# Side-chain swaps in a nanobody against vitellogenin-6

The starting design is a 121-residue nanobody that lies against a strand-rich patch of vitellogenin-6 (vit-6) from Caenorhabditis elegans, mainly through its CDR3 loop.

Target sequence: ANCVVKSTKINTFDQVAYRNQFTPCYSVLAKDCGSEKSEPRFVVLMKKINEKKEWKNVKVVYGENEIEMYKTEEGLICRVNGEEIEYQPESEIEKKQYNIIWLNKNTLKFDSDDVTVQFDGVNARIHLSALYRNQQCGLCGHYDNEKETEFYDAENQENTIPKFAKSYLYKDSKCN

Starting nanobody: EVQLLESGGGLVQPGGSLRLSCAASGFTFSEHYMSWVRQAPGKGPEWVSGISDSGGSTYYAASVKGRFTISRDNSKNTLYLQMNSLRAEDTAVYYCAKGLYFLDGEYFDPRGQGTLVTVSS

A model of the two together, with the target as the first chain:
Amino acid sequence: ANCVVKSTKINTFDQVAYRNQFTPCYSVLAKDCGSEKSEPRFVVLMKKINEKKEWKNVKVVYGENEIEMYKTEEGLICRVNGEEIEYQPESEIEKKQYNIIWLNKNTLKFDSDDVTVQFDGVNARIHLSALYRNQQCGLCGHYDNEKETEFYDAENQENTIPKFAKSYLYKDSKCN
Amino acid sequence: EVQLLESGGGLVQPGGSLRLSCAASGFTFSEHYMSWVRQAPGKGPEWVSGISDSGGSTYYAASVKGRFTISRDNSKNTLYLQMNSLRAEDTAVYYCAKGLYFLDGEYFDPRGQGTLVTVSS
Repeated sequence: ANCVVKSTKINTFDQVAYRNQFTPCYSVLAKDCGSEKSEPRFVVLMKKINEKKEWKNVKVVYGENEIEMYKTEEGLICRVNGEEIEYQPESEIEKKQYNIIWLNKNTLKFDSDDVTVQFDGVNARIHLSALYRNQQCGLCGHYDNEKETEFYDAENQENTIPKFAKSYLYKDSKCN
Repeated sequence: EVQLLESGGGLVQPGGSLRLSCAASGFTFSEHYMSWVRQAPGKGPEWVSGISDSGGSTYYAASVKGRFTISRDNSKNTLYLQMNSLRAEDTAVYYCAKGLYFLDGEYFDPRGQGTLVTVSS
């Protein structure tokens, strides 16, 4: 199943469409919510980074790794654990449980067994393994084949769309 | 949806040549970078070569540079790999893949069945 995230519209894993506006603070698009007692296998976050252009920053937290993808005037940038990576297929390759793929100069893909995130600087497409049915939460819904529960918040309470969206704002020092 | 069909593999002597082809469908081929990835028996996947969407830039792993040539024909939605001066260590199943891989992980999900290249005296 795919969640499609555009500047003002999200179509969830369960095919429920709604309007959403991103802020300069990260929102959780999709997150491994399957166990309260362990750290999530993945968290996919998105924020707006330019008020006049619909440019976004996507962050994927995957195990001990943090992958950022975002657009600049000079093109699309990818950072892994804070370090910008370049297109250097001949460099020493460290084995990982994911791949970062340049589909072209304007589109990146983070790819793993758990989650795939394709991003062009403005819009994202997120694919989850079927193993995460009933185990994911975020602005992309709950992936439970139930439309009635799509807008339950992070505390699993039914909400209006604005309250649902606010419940998935990621808190950090700049966004409390 | 995305379909990639590799062909052109076979048995060849060391020092020989083969040309692999990959027929692509289900996506706009001319708008995508493409790669060849190989997997030797008992080994993990290894990125071999890549090419930009126009074909204007080509990239090679150190192990094949100077011996292999990647190319594409966007009018035929086909990717090619010309392999010259083949060595025993080139023996592998060869896959084409959409995109240029920056980090080569344990994860690789091939779309096609691949084409087997065996280099043996």

All structures and outcomes here are computed predictions, and none has been tested by experiment. Residues are numbered sequentially along each chain, not by an antibody scheme.

The binder's Y33, in CDR1, and its L100 and F102, in CDR3, form backbone hydrogen bonds with target strand residues L103, W102 and I100, respectively. Binder side chains also rest on a target loop that includes I85, E86 and Y87. Each round ranks a variant against the template, the best design so far.

## 1. D104W

Problem: What happens when D104W replaces a small CDR3 acid with a large aromatic?

Solution: The swap is predicted to improve binding, and the variant becomes the template. The aspartate touches target I93, whereas tryptophan lies against target N99. Binder L103 and G105 gain backbone hydrogen bonds to target I100 and Y98, although other contacts disappear, including the bond from binder E106 to target K96. The benefit may come from better backbone pairing along the strand.

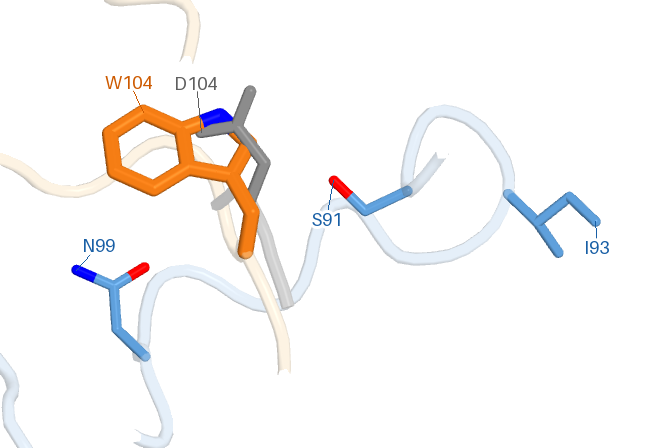
D104W near target S91, I93 and N99, with the old side chain gray, the new one orange and target residues blue. Here and below, any dashes link polar atoms that lie close in one sampled model; the description keeps to bonds found in a majority of the models.

## 2. Y59I and E106D

Problem: How does the binder respond to smaller side chains, Y59I in CDR2 and E106D in CDR3?

Solution: Together they are expected to reduce affinity sharply, so the template stays. In it, binder Y59 rests on target Y87, and binder E106 forms a salt bridge with target K95. Removing the ring or shortening the acid could disrupt these contacts, but the variant cannot be placed reliably, and neither swap is tested alone.

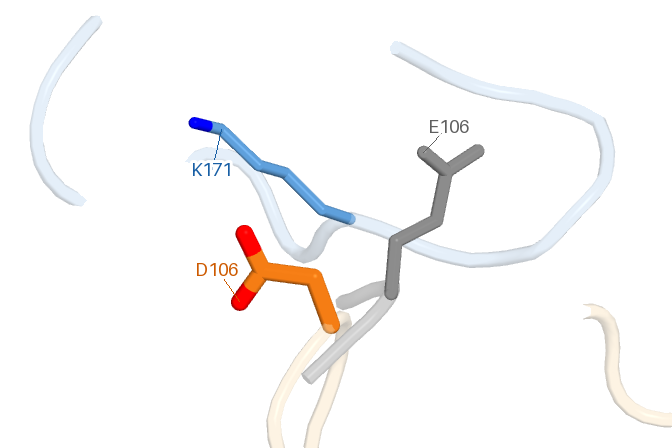
E106D near target K171, with the old binder laid onto the new pose.

## 3. K98Q and Y107L

Problem: What follows when K98Q removes a charge from CDR3 and Y107L removes a ring?

Solution: Predicted binding is about the same, and the template is kept. Lysine and glutamine alike only graze target I101 and L103. Leucine gives up the tyrosine's packing against target D111, S112 and D113 but retains the backbone hydrogen bond to target N99, which suggests that this packing is dispensable.

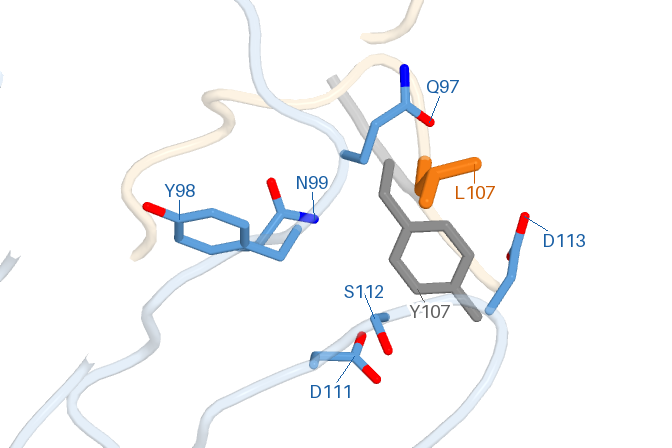
Y107L beside target N99, D111, S112 and D113.

## 4. K98Q and F102T

Problem: And if K98Q is paired with F102T, in the middle of CDR3?

Solution: This pair probably impairs predicted binding and is set aside. Binder position 98 remains peripheral. Binder F102 nestles among target I85, E86, Y87 and W102; threonine keeps only the Y87 packing, though it adds a hydrogen bond to target W102. A small polar group plausibly fills this space less well, but the swap is not isolated.

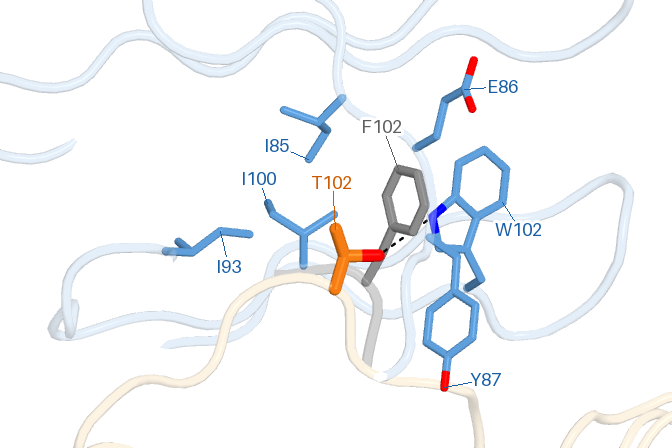
F102T among target I85, E86, Y87, I100 and W102.

## 5. K98R and L103V

Problem: What do two conservative CDR3 swaps, K98R and L103V, do?

Solution: They are expected to enhance affinity slightly, and both enter the template. Arginine, like lysine, hardly reaches the target. Valine preserves leucine's packing and backbone bond with target I100 and adds contact with target K96 and Y98. Its branched shape favors extended backbones and may suit this site, although the gain belongs to the pair.

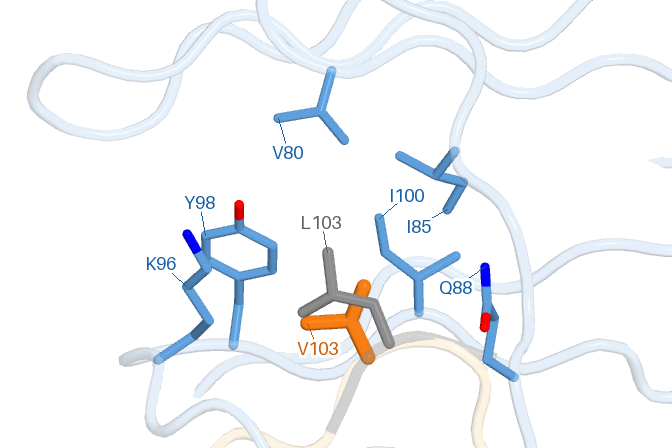
L103V near target K96, Y98 and I100.

## 6. G99A and V103L

Problem: Suppose G99A adds a methyl group to CDR3 while V103L restores leucine. What then?

Solution: The combination is predicted to impair binding severely and is dropped. In the template, G99 lightly brushes target I101, W102 and L103, while binder V103 contacts target K96, Y98 and I100. Alanine might crowd the strand or restrict the loop, but the variant has no dependable pose to confirm this.

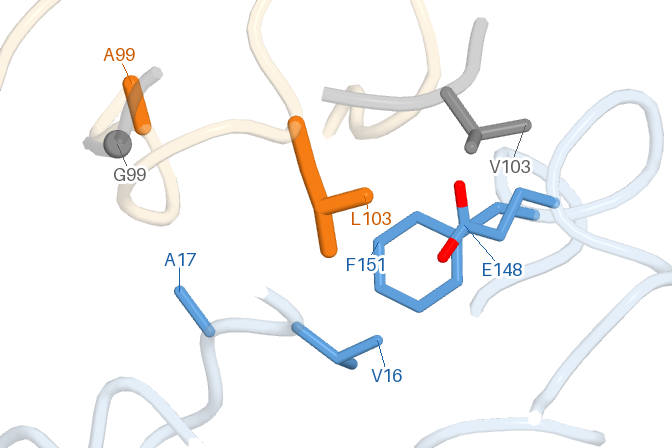
V103L and G99A with target V16, A17, E148 and F151, the old binder overlaid on the new pose.

## 7. R98T and V103L

Problem: How does V103L fare alongside R98T, at the base of CDR3?

Solution: A large loss of affinity is expected, and the template stands. The variant's placement is uncertain, and the faint contact of binder R98 with target I101 and L103 offers no explanation. Since earlier templates accommodate leucine at 103, an effect of threonine on loop shape is possible but unproven.

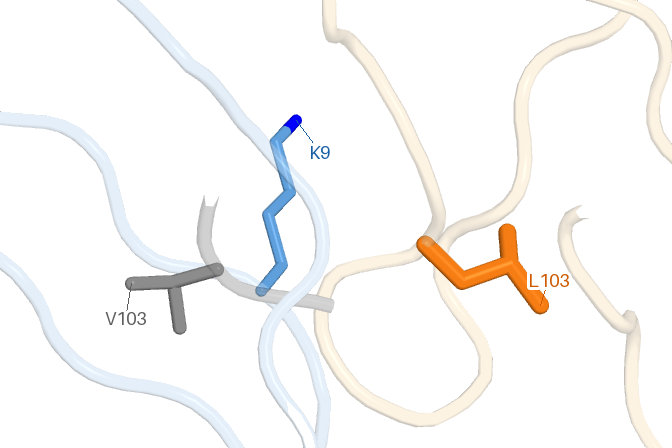
V103L near target K9, with the old binder superimposed on the new pose.

## 8. L100F

Problem: Does an aromatic ring from L100F make a difference in CDR3?

Solution: Affinity is expected to stay much the same, so leucine remains. Both residues lean on target Y87 and pair with the backbone of target W102. Elsewhere, binder F102 gains a backbone bond to target Q88, but binder Y59 leaves target Y87 and binder E46 approaches the like-charged target E90. These changes may cancel.

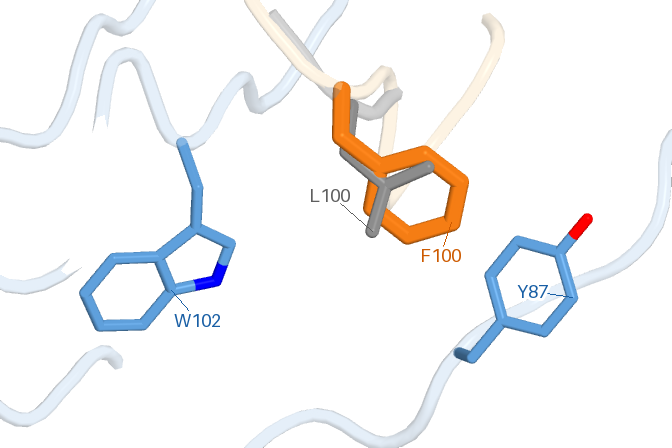
L100F beside target Y87 and W102.

## 9. E31M and V103L

Problem: What if V103L accompanies E31M in CDR1?

Solution: These swaps are predicted to impair binding greatly, and neither is kept. Binder E31 bonds to target N104 through its backbone, which methionine could also do in principle. With no trustworthy pose, the contacts cannot explain the loss or separate it from the removal of binder V103.

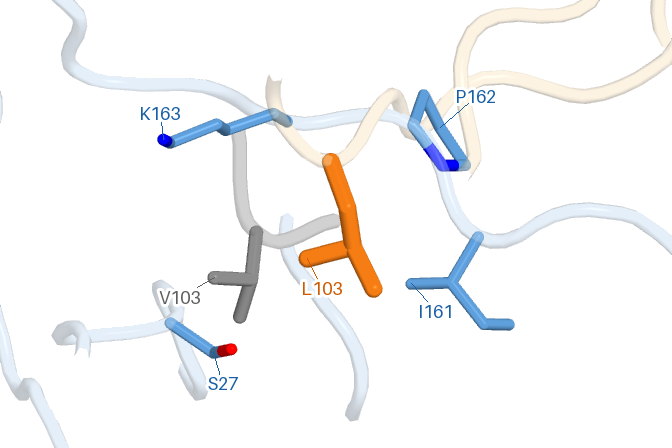
V103L with target S27, I161, P162 and K163, the old binder laid onto the new pose.

## 10. Y33H and V103L

Problem: What comes of combining V103L with a different CDR1 swap, Y33H?

Solution: The pair is expected to reduce affinity steeply, leaving the template as it is. Binder Y33 stretches across target W102 through K105 and hydrogen-bonds to the backbone of target L103 and K105. The smaller histidine may cover this surface poorly. However, the variant has no reliable placement, and all four variants with V103L fare similarly, so histidine cannot be singled out.

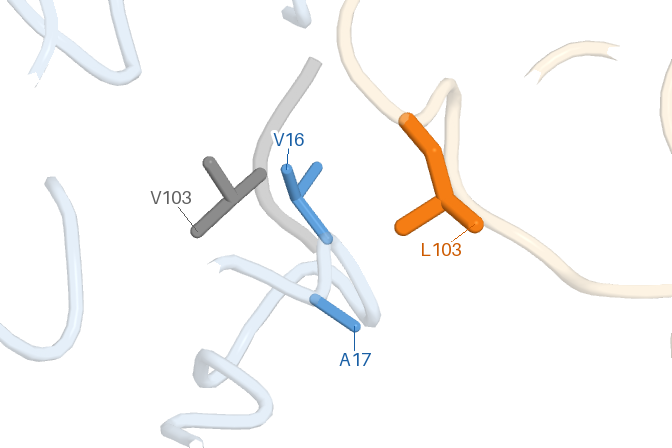
V103L near target V16 and A17, with the old binder overlaid on the new pose.

## 11. L100I

Problem: Does moving a side-chain branch in CDR3, through L100I, matter?

Solution: The swap is predicted to improve binding and joins the template. Isoleucine keeps the backbone bond to target W102 but loses leucine's packing against target Y87, so contacts alone do not explain the gain. One inference is that branching near the backbone steadies a strand-like shape, an advantage leucine and phenylalanine both lack.

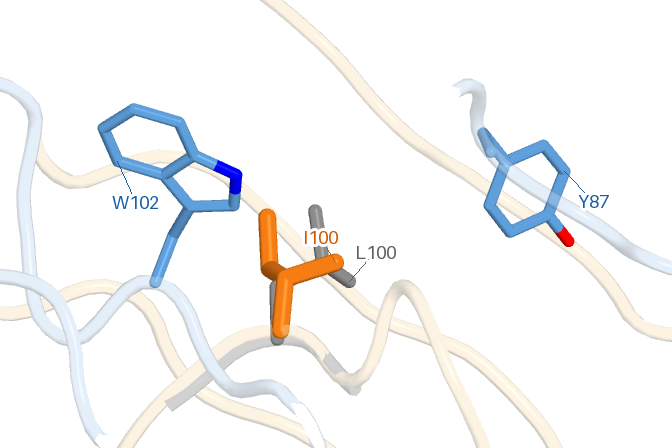
L100I beside target Y87 and W102.

## 12. G105F

Problem: What happens when G105F gives a CDR3 glycine a large side chain?

Solution: It is expected to reduce affinity greatly, so glycine stays. Phenylalanine touches target K96 through N99 and S112, but glycine's backbone bond to target Y98 disappears. So do those from binder V103 to target I100 and binder Y107 to target N99. Added packing apparently cannot compensate for disturbed backbone pairing.

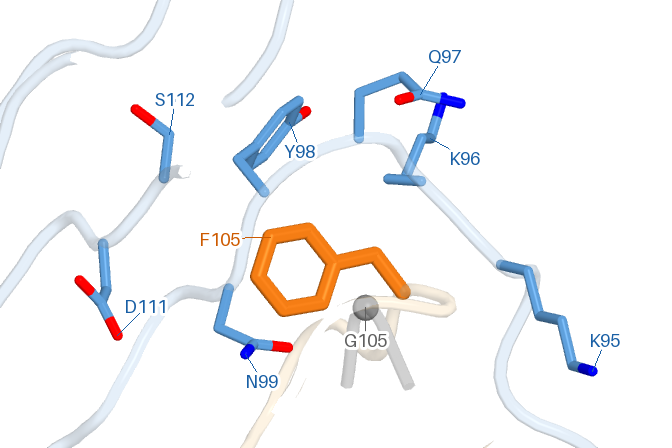
G105F among target K96, Q97, Y98, N99 and S112.

## 13. Y107N

Problem: How does a small amide, introduced by Y107N, serve late in CDR3?

Solution: Predicted binding is essentially unchanged, and the template keeps tyrosine. Asparagine trades packing against target D111 and D113 for hydrogen bonds to target N99 and D111 and contact with target S112. Tyrosine, leucine and asparagine all make the backbone bond to target N99, which may be what counts here.

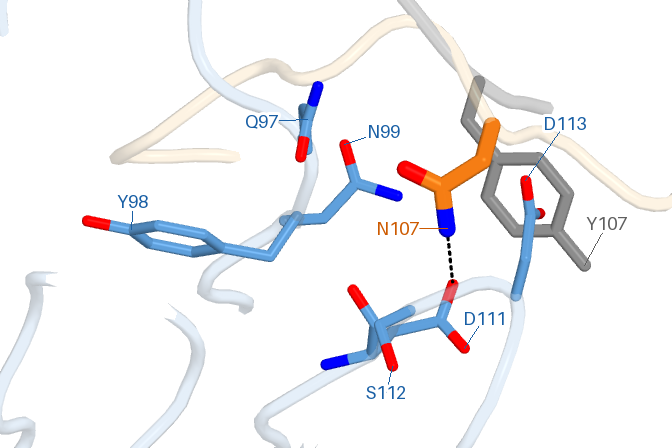
Y107N beside target N99, D111, S112 and D113.

## 14. Y101L

Problem: What results when Y101L makes a CDR3 aromatic aliphatic?

Solution: The swap is predicted to impair binding severely and is not adopted. Both side chains touch target N99 and I101, but neighboring binder F102 loses target E86 and Y87 while gaining target I100, and binder W47 also loses target Y87. The tyrosine may help orient the binder toward that loop.

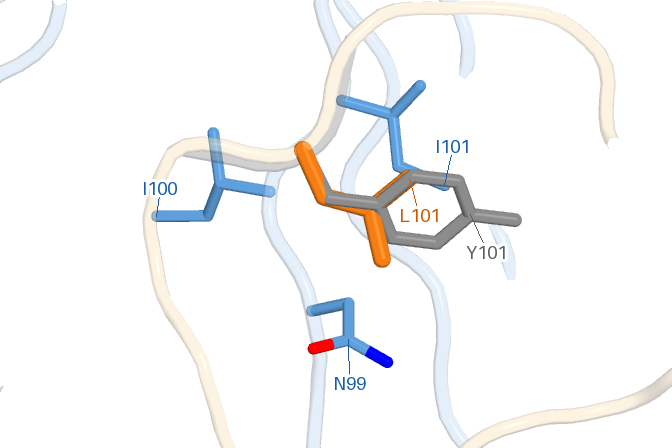
Y101L against target N99, I100 and I101.

## What this target wants

The best design is the template from round 11, carrying K98R, L100I, L103V and D104W. Together these swaps are predicted to improve binding greatly over the start, and the interface is modelled with confidence.

Final nanobody: EVQLLESGGGLVQPGGSLRLSCAASGFTFSEHYMSWVRQAPGKGPEWVSGISDSGGSTYYAASVKGRFTISRDNSKNTLYLQMNSLRAEDTAVYYCARGIYFVWGEYFDPRGQGTLVTVSS

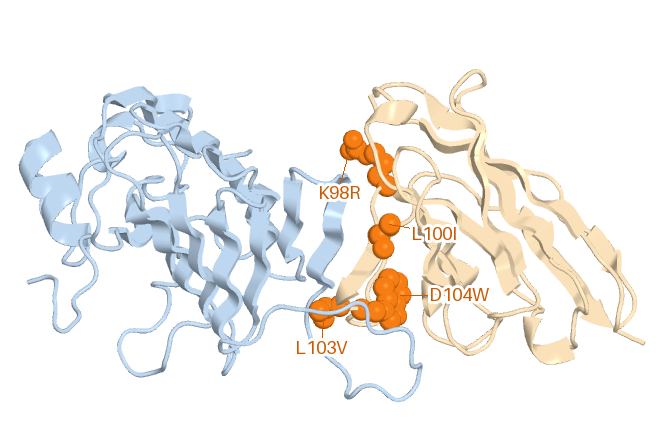
The final complex, with the target pale blue, the binder pale orange and side chains that differ from the start as orange spheres.

The predictions favor a binder that pairs its backbone with the target stretch from Y98 to L103, using binder positions 33, 100, 102, 103 and 105. They prefer isoleucine at 100, tyrosine at 101 and glycine at 105. Tryptophan outranks aspartate at 104, perhaps indirectly, since it is not among the final contacts.

Paired swaps give less certain support for valine at binder position 103, for phenylalanine at 102 and tyrosine at 59 against target Y87, and for tyrosine at binder position 33 across target W102 to K105. Binder position 107 appears tolerant. Above all, the predictions disfavor bulk at binder position 105, leucine in place of the ring at 101, and extra side-chain contact that costs backbone hydrogen bonds.